The starting design is an 88-residue minibinder that lays two helices against a mostly helical patch of its target, a NIPSNAP domain-containing protein from Cellulomonas.

Target sequence: MPRTVQLRRYTVKPHLLEEFLAWWQSRLVPTRTAFDFTVESAYLNRDALEFTWAVSAEGDADEFRRLEKIWMDSPERAALFDGIDDGWHDATDIALVEQLV

Starting design: MTAFERVYRALMRAYIRARLDGDDSPEVELASRMMARMFPAYLYVQQRRQGQPLHHHQRFSEEEIQRLEEEGRRVLELLREHQRQRQQ

This is the structural model for those sequences.
């Protein structure tokens, strides 16, 4: 089955980097995966504080967007961000792309 | 993956299917509430199984996990039966 990939690039606030990475790995990833997403990859440029990662779902871009809406509206996602007032990062670059390999 | 994790994942998949089908019935709402109750334990079990540092102070006994698993299994069965009837 074809998959759609969402590429995500953040510039993480310097004082929150290690906290973000721990939260992302221990809380965000298992929850995203439970919603039928696959975390394909994740990369960190420590000097630039740039965190780049890829999350995929079965189907085309429209199907991805429908699943993403269920995720965005979920109480589980809201619970992950509870108590986090300003968020982790200053910039976000998000793109939907076709998986070629 | 533990049996608890398998139940949670199956319930989530059934819930997602219902949401994608536009199903707003009470059975789907019950599944949502059951997943919310299971969610903290799901994170605990995931962190423990993978050997990751526990970043949250909430811990769960095996008895609590077993109870939630059993309740989750019953809700999953109800949702699946509802979805079968909806397809007739």
């Amino acid at each position: 089955m074809p998959r759609t990939v969402q590429l995500r690039r953040y510039t993480v606030k310097p004082h929150l980097l290690e906290e973000f990475l721990a939260w992302w790995q221990s809380r965000l990833v298992p929850t995203r995966t439970a919603f039928d997403f696959t975390v394909e990859s994740a990369y960190l440029n420590r000097d630039a504080l740039e965190f780049t990662w890829a999350v995929s779902a079965e189907g085309d871009a429209d199907e991805f967007r429908r699943l993403e809406k269920i995720w965005m509206d979920s109480p589980e996602r809201a619970a992950l961000f509870d108590g986090i007032d300003d968020g982790w990062h200053d910039a976000t670059d998000i793109a939907l792309v076709e998986q070629l390999v | 993956m533990t049996a608890f994790e398998r139940v949670y994942r199956a319930l989530m998949r059934a819930y997602i299917r219902a949401r994608l089908d536009g199903d707003d019935s009470p059975e789907v709402e019950l599944a949502s509430r059951m997943m919310a109750r299971m969610f903290p334990a799901y994170l605990y079990v995931q962190q423990r199984r993978q050997g990751q540092p526990l970043h949250h102070h909430q811990r769960f006994s095996e008895e609590e996990i077993q109870r939630l698993e059993e309740e989750g299994r019953r809700v999953l069965e109800l949702l699946r039966e509802h979805q079968r009837q909806r397809q007739q």

Along the binder's first helix, Met12, Ile16, Arg19 and Leu20 cover a nonpolar surface formed by target Phe35, Leu67 and Ile70, while Arg13 pairs with target Asp36. The second helix presents Phe39, Tyr42, Leu43, Gln46 and Gln47, and in a binder loop His55 rests on target Ala22. All structures and binding changes described here come from computation, with none measured by experiment. Each mutant is compared with the working design, the best sequence so far, which at first is the starting design.

Y8E replaces a first-helix tyrosine that only grazes target Ala34 and Glu76. Predicted binding is sharply reduced, and the mutant cannot be placed reliably on the target. A negative charge near Glu76 may be repelled, or the ring may help support the binder's own fold.

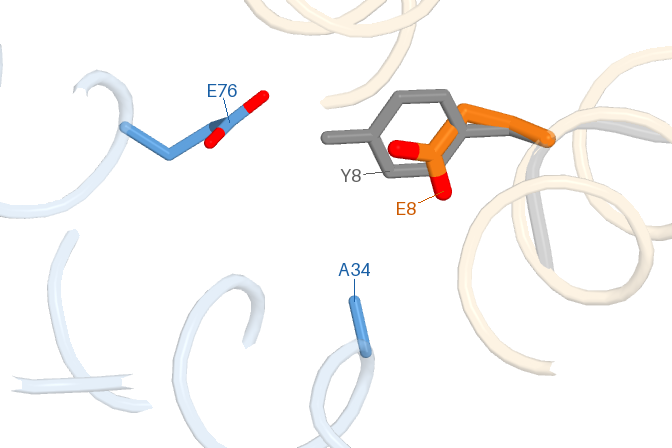
Y8E laid onto the earlier design's pose near target Ala34 and Glu76, with the old side chain gray, the new one orange and target residues blue. The close-ups each come from a single predicted structure, whose polar contacts are dashed; only those that persist from model to model count as bonds in the text.

In the second helix, Y42L puts leucine in place of a tyrosine that rests on target Ala34. This mutant is far inferior by the score and has no dependable bound arrangement. Leucine keeps the hydrophobic character, so the position probably needs something more, such as tyrosine's reach, flat ring or hydroxyl.

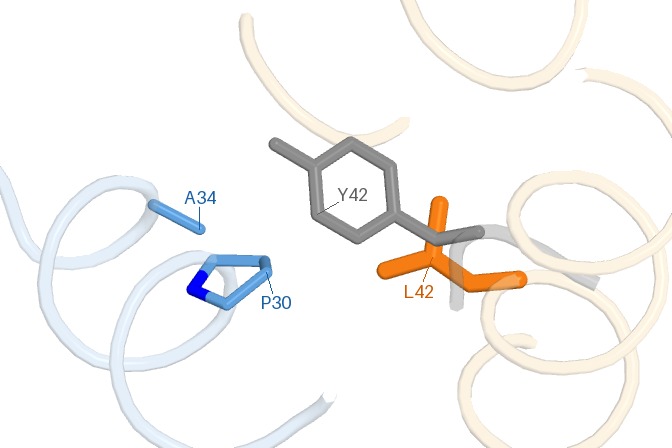
Y42L beside target Pro30 and Ala34.

H56Y changes a loop histidine that lightly brushes target Arg27. Predicted binding is greatly reduced, and the binder's placement becomes uncertain. So faint an original contact does not explain so large a loss.

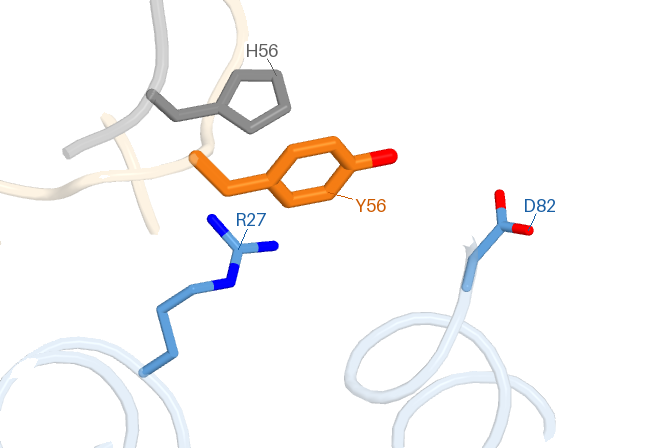
H56Y with target Arg27 and Asp82.

Binder Ala36, in the second helix, just reaches target Glu76, and A36T gives it a larger, branched side chain. The mutant is inferior by the score, even though a backbone hydrogen bond now links position 36 to Glu76. Threonine suits a helix less well than alanine, a cost that may outweigh the new bond.

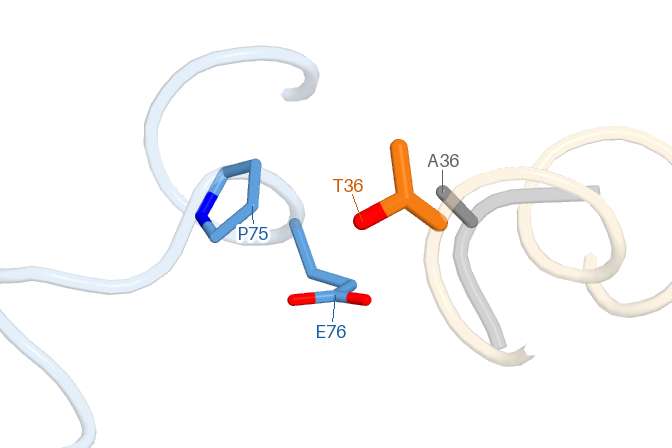
A36T near target Pro75 and Glu76.

Q47K substitutes lysine for a second-helix glutamine that lies against target Ser26 and hydrogen-bonds to its backbone. Predicted binding is strongly reduced, with no convincing complex. Lysine cannot reproduce the bonding geometry of an amide, and its positive charge may be unwelcome near target Arg27.

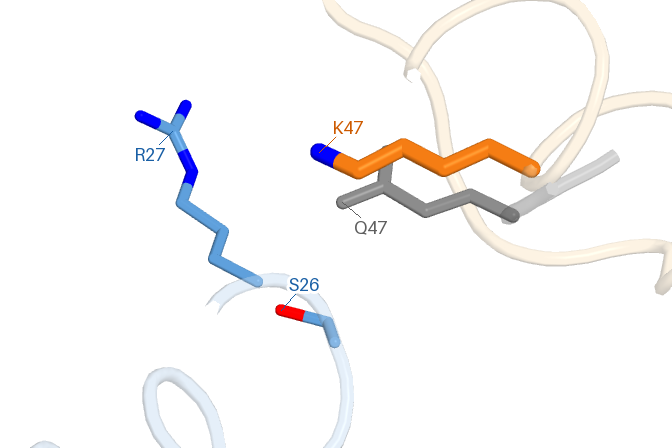
Q47K alongside target Ser26 and Arg27.

F39V shrinks the second-helix phenylalanine that sits among target Thr31, Glu76, Ala79 and Leu80. By the score the result is far inferior, and no trustworthy pose emerges. Valine is probably too short to fill this site, and it has no polar group to offer Thr31 or Glu76 in compensation.

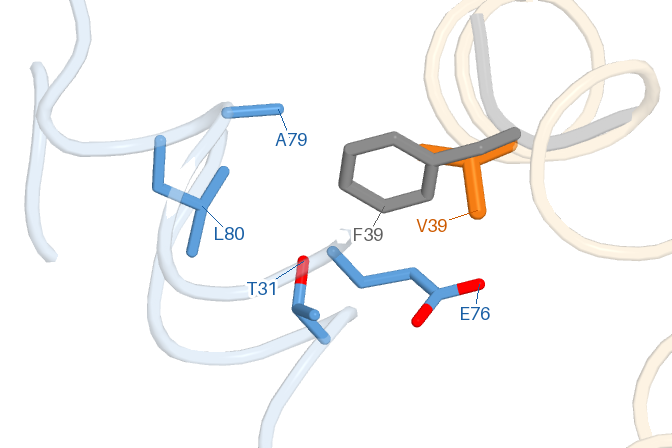
F39V laid onto the earlier design's pose, with target Thr31, Glu76, Ala79 and Leu80.

Back in the first helix, I16W enlarges an isoleucine nestled against target Phe35 and Leu67. Predicted binding is heavily reduced, and how the chains meet is unresolved. Both side chains are hydrophobic, so the likely problem is shape: the bulky indole may hold the helix away from the target.

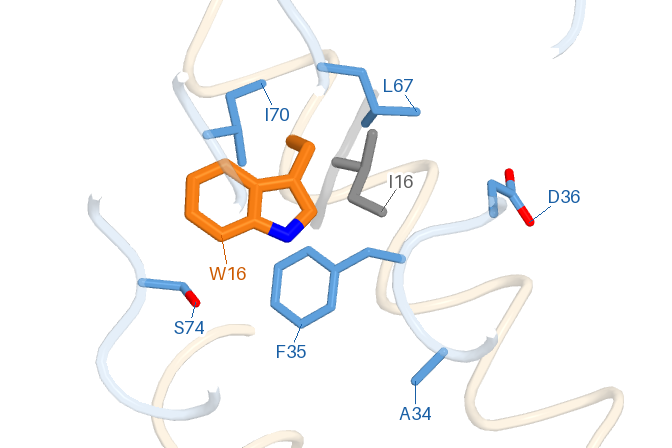
I16W among target Ala34, Phe35, Asp36, Leu67, Ile70 and Ser74.

One turn along, L20Y alters the leucine that leans on target Ile70. The mutant is much inferior by the score and lacks a well-defined position on the target. A longer, rigid side chain with a polar tip may fit poorly where compact aliphatic groups meet.

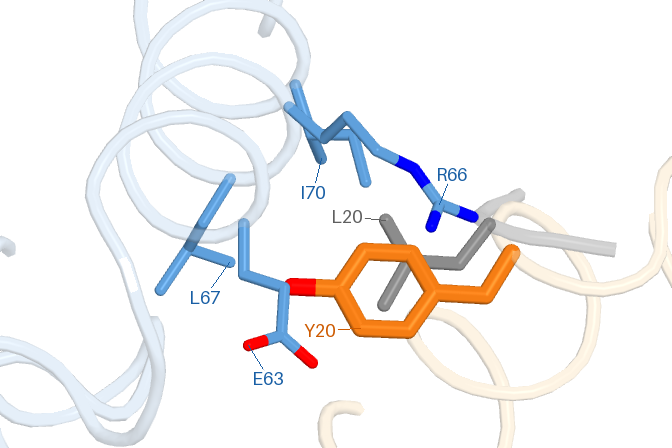
L20Y with target Glu63, Arg66, Leu67 and Ile70.

F39M trades the ring that contacts target Thr31, Glu76, Ala79 and Leu80 for a flexible chain. Predicted binding is reduced. Methionine keeps Glu76 and Leu80 but loses Thr31 and Ala79. Elsewhere, binder Ile16 gains target Asp36 and binder Leu43 gains target Pro30, while binder Gln47 loses its packing against target Ser26. Methionine seems to fill the site less completely than a ring.

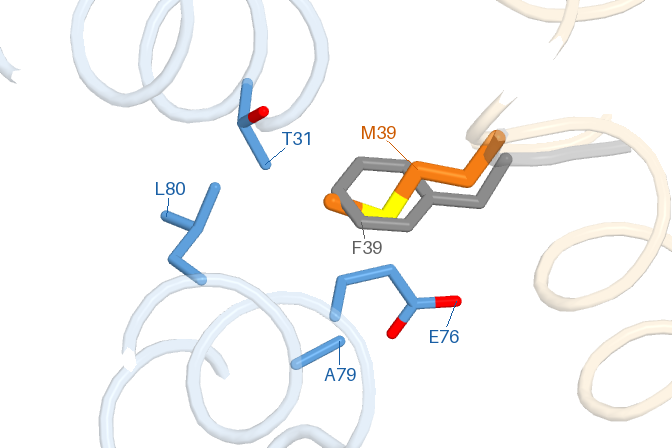
F39M facing target Thr31, Glu76, Ala79 and Leu80.

Y42N places a small amide where the binder's tyrosine meets target Ala34. Predicted binding is severely reduced, and no reliable complex is modelled. With both a nonpolar and a polar replacement faring badly, the large aromatic side chain itself appears to matter.

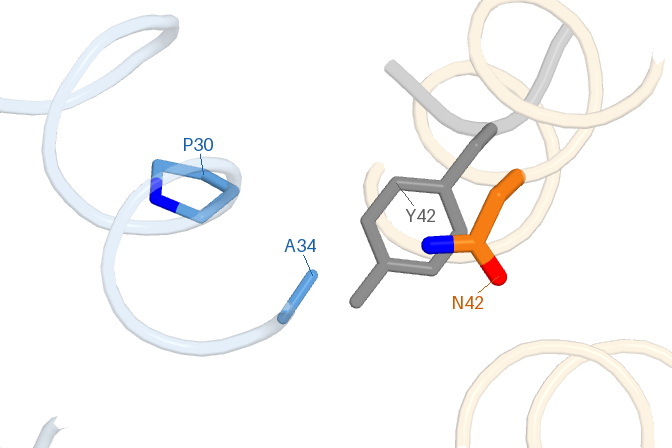
Y42N next to target Pro30 and Ala34.

R13F exchanges the first-helix arginine, salt-bridged to target Asp36, for phenylalanine. This mutant is far inferior by the score, and its docking is uncertain. A neutral ring cannot pair with a carboxylate, which suggests that the salt bridge helps hold the helix in place.

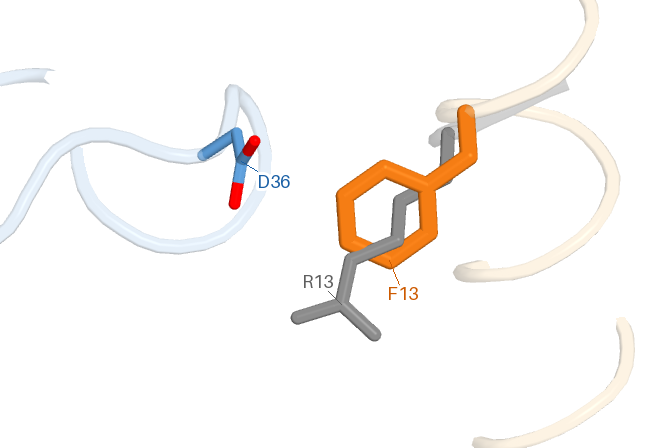
R13F opposite target Asp36.

R9K keeps the positive charge of a first-helix arginine that lies across target Thr33 and Ala34. Predicted binding is reduced. The lysine makes no lasting contact with the target, so arginine's length and broad guanidinium group probably provide something that charge alone does not.

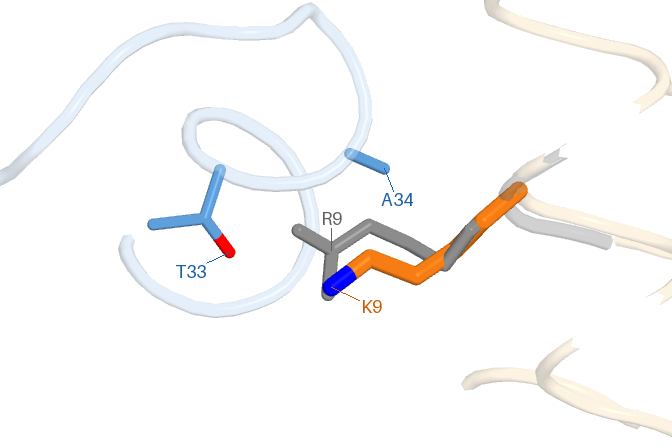
R9K beside target Thr33 and Ala34.

F39T puts a short polar side chain where phenylalanine touches target Thr31, Glu76, Ala79 and Leu80. By the score it is inferior, and the starting sequence remains the working design. Threonine only skims Thr31, Glu76 and Leu80. Binder Met35 and Leu43 pick up target Glu76 and Pro30, respectively, while binder Arg9 and Gln46 let go of target Ala34 and Pro30. Lost bulk is the likely cost, and the hydroxyl may be why threonine suffers less than the similarly sized valine.

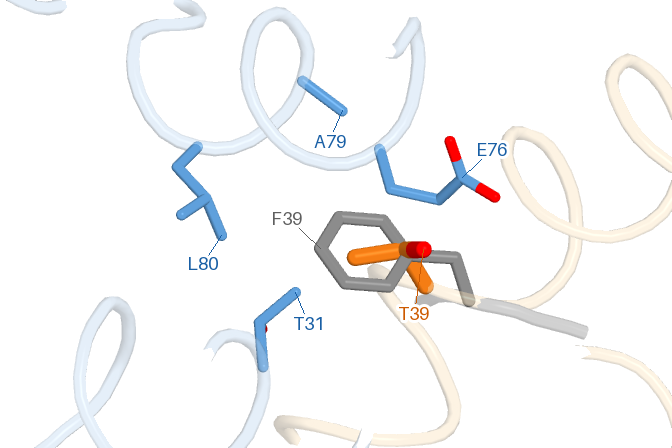
F39T with target Thr31, Glu76, Ala79 and Leu80.

F39H swaps the same phenylalanine, amid target Thr31, Glu76, Ala79 and Leu80, for histidine. Predicted binding is greatly improved, and this mutant becomes the working design. His39 hydrogen-bonds to Thr31 while still fitting against Thr31, Glu76 and Leu80. Binder Ala36 also gains a backbone hydrogen bond with Glu76, and binder Leu43 reaches target Pro30. The site is partly polar, and histidine plausibly suits it by combining a flat ring with a hydrogen-bonding group, a pairing that phenylalanine, valine, methionine and threonine all lack.

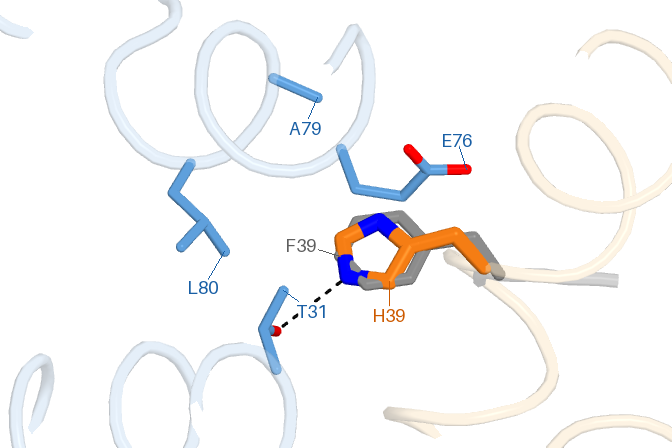
F39H amid target Thr31, Glu76, Ala79 and Leu80.

On this background, Q52L changes a loop glutamine that has no persistent contact with the target. The mutant is superior by the score, so the mutation is carried forward with F39H. Leu52 settles against target Gln25. Nearby, binder Pro53 gains a backbone hydrogen bond with target Ser26, and binder His55 lies against target Ala22 and Trp23. Leucine may give the loop a foothold that steadies its neighbours.

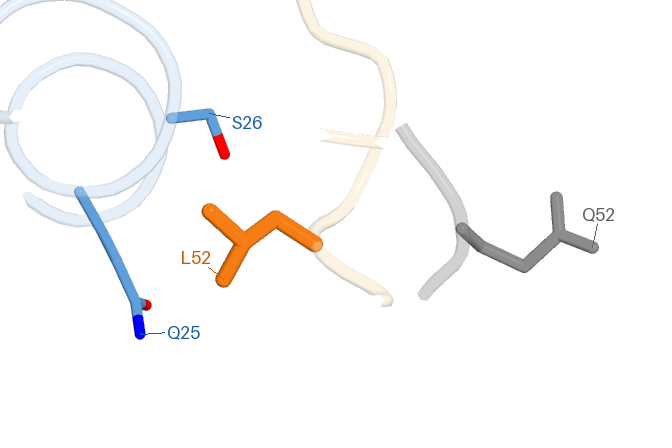
Q52L near target Gln25 and Ser26, with the old binder laid onto the new pose.

M12Q replaces the first-helix methionine that presses on target Phe35 with a polar residue of similar length. Predicted binding is sharply reduced, and the working design keeps methionine. Gln12 still touches Phe35 and adds target Ala34, but binder Tyr42 loses its own contact with Ala34. Burying an amide against a nonpolar surface is probably costly, since it gives up water without gaining a bonding partner.

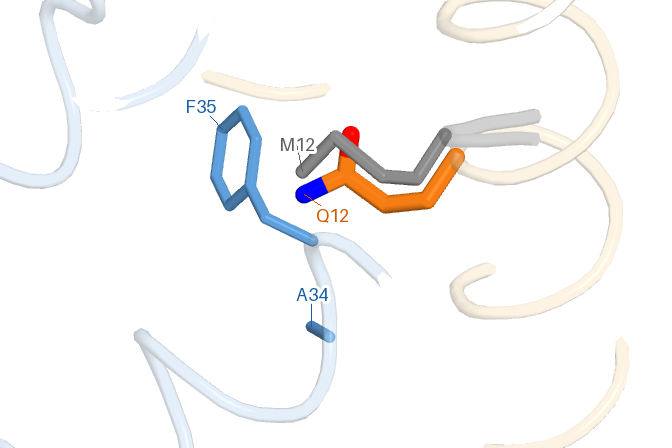
M12Q against target Ala34 and Phe35.

Q46Y introduces tyrosine where a second-helix glutamine rests on target Pro30. Predicted binding is improved, and the mutation joins the working design. Tyr46 stays on Pro30, and binder Tyr42 gains a hydrogen bond to that proline's backbone. In the binder's loop, Pro53 loses its bond with target Ser26, and His55 leaves target Trp23 and Arg27. Aromatic rings often stack well on proline, which together with the new bond may outweigh those losses.

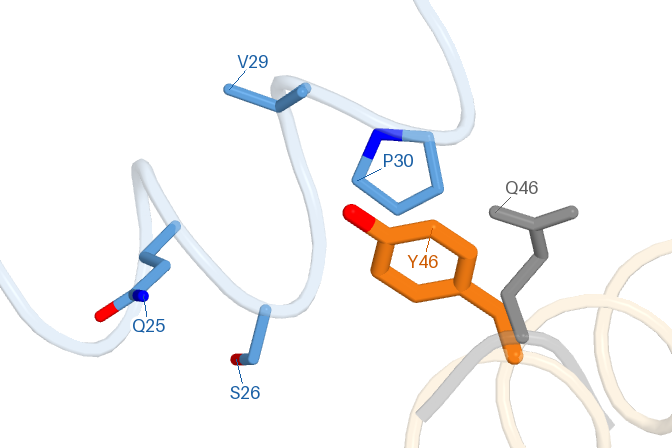
Q46Y with target Gln25, Ser26, Val29 and Pro30.

The best design of the series is F39H/Q46Y/Q52L. It is far superior to the starting design by the score, and its interface is predicted with confidence.

Final design: MTAFERVYRALMRAYIRARLDGDDSPEVELASRMMARMHPAYLYVYQRRQGLPLHHHQRFSEEEIQRLEEEGRRVLELLREHQRQRQQ

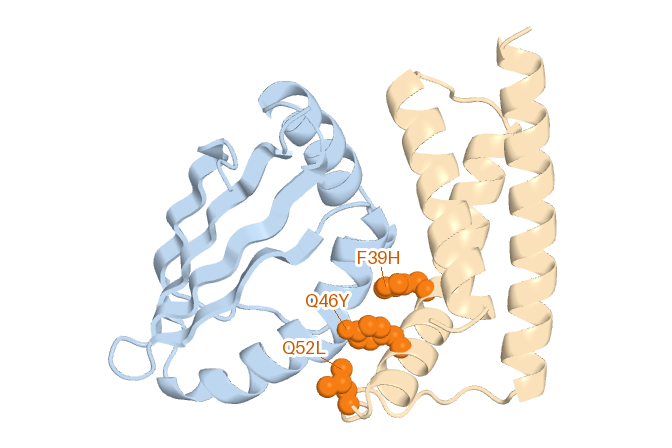
The whole final complex, with the target pale blue, the binder pale orange and the side chains of F39H/Q46Y/Q52L as orange spheres.

Against this target, the predictions favor a first helix with medium-sized nonpolar side chains, Met12, Ile16 and Leu20, over target Phe35, Leu67 and Ile70. Around them they favor binder Arg13 for the salt bridge to target Asp36, Arg9 for its reach to target Thr33 and Ala34, and Tyr8 beside that same alanine.

On the second helix, the preference is for rings that can also form hydrogen bonds: His39 at target Thr31, Tyr42 across target Pro30 and Ala34, and Tyr46 on Pro30. Binder Ala36 is best left small, Gln47 supplies an amide for the backbone of target Ser26, and Leu52 gives the loop a nonpolar contact with target Gln25.

The predictions disfavor large aromatics at binder positions 16 and 20, a polar amide at 12, and loss of the ring at 39 or 42. They also count against glutamate at 8, phenylalanine at 13, lysine at 9 or 47, and tyrosine at 56.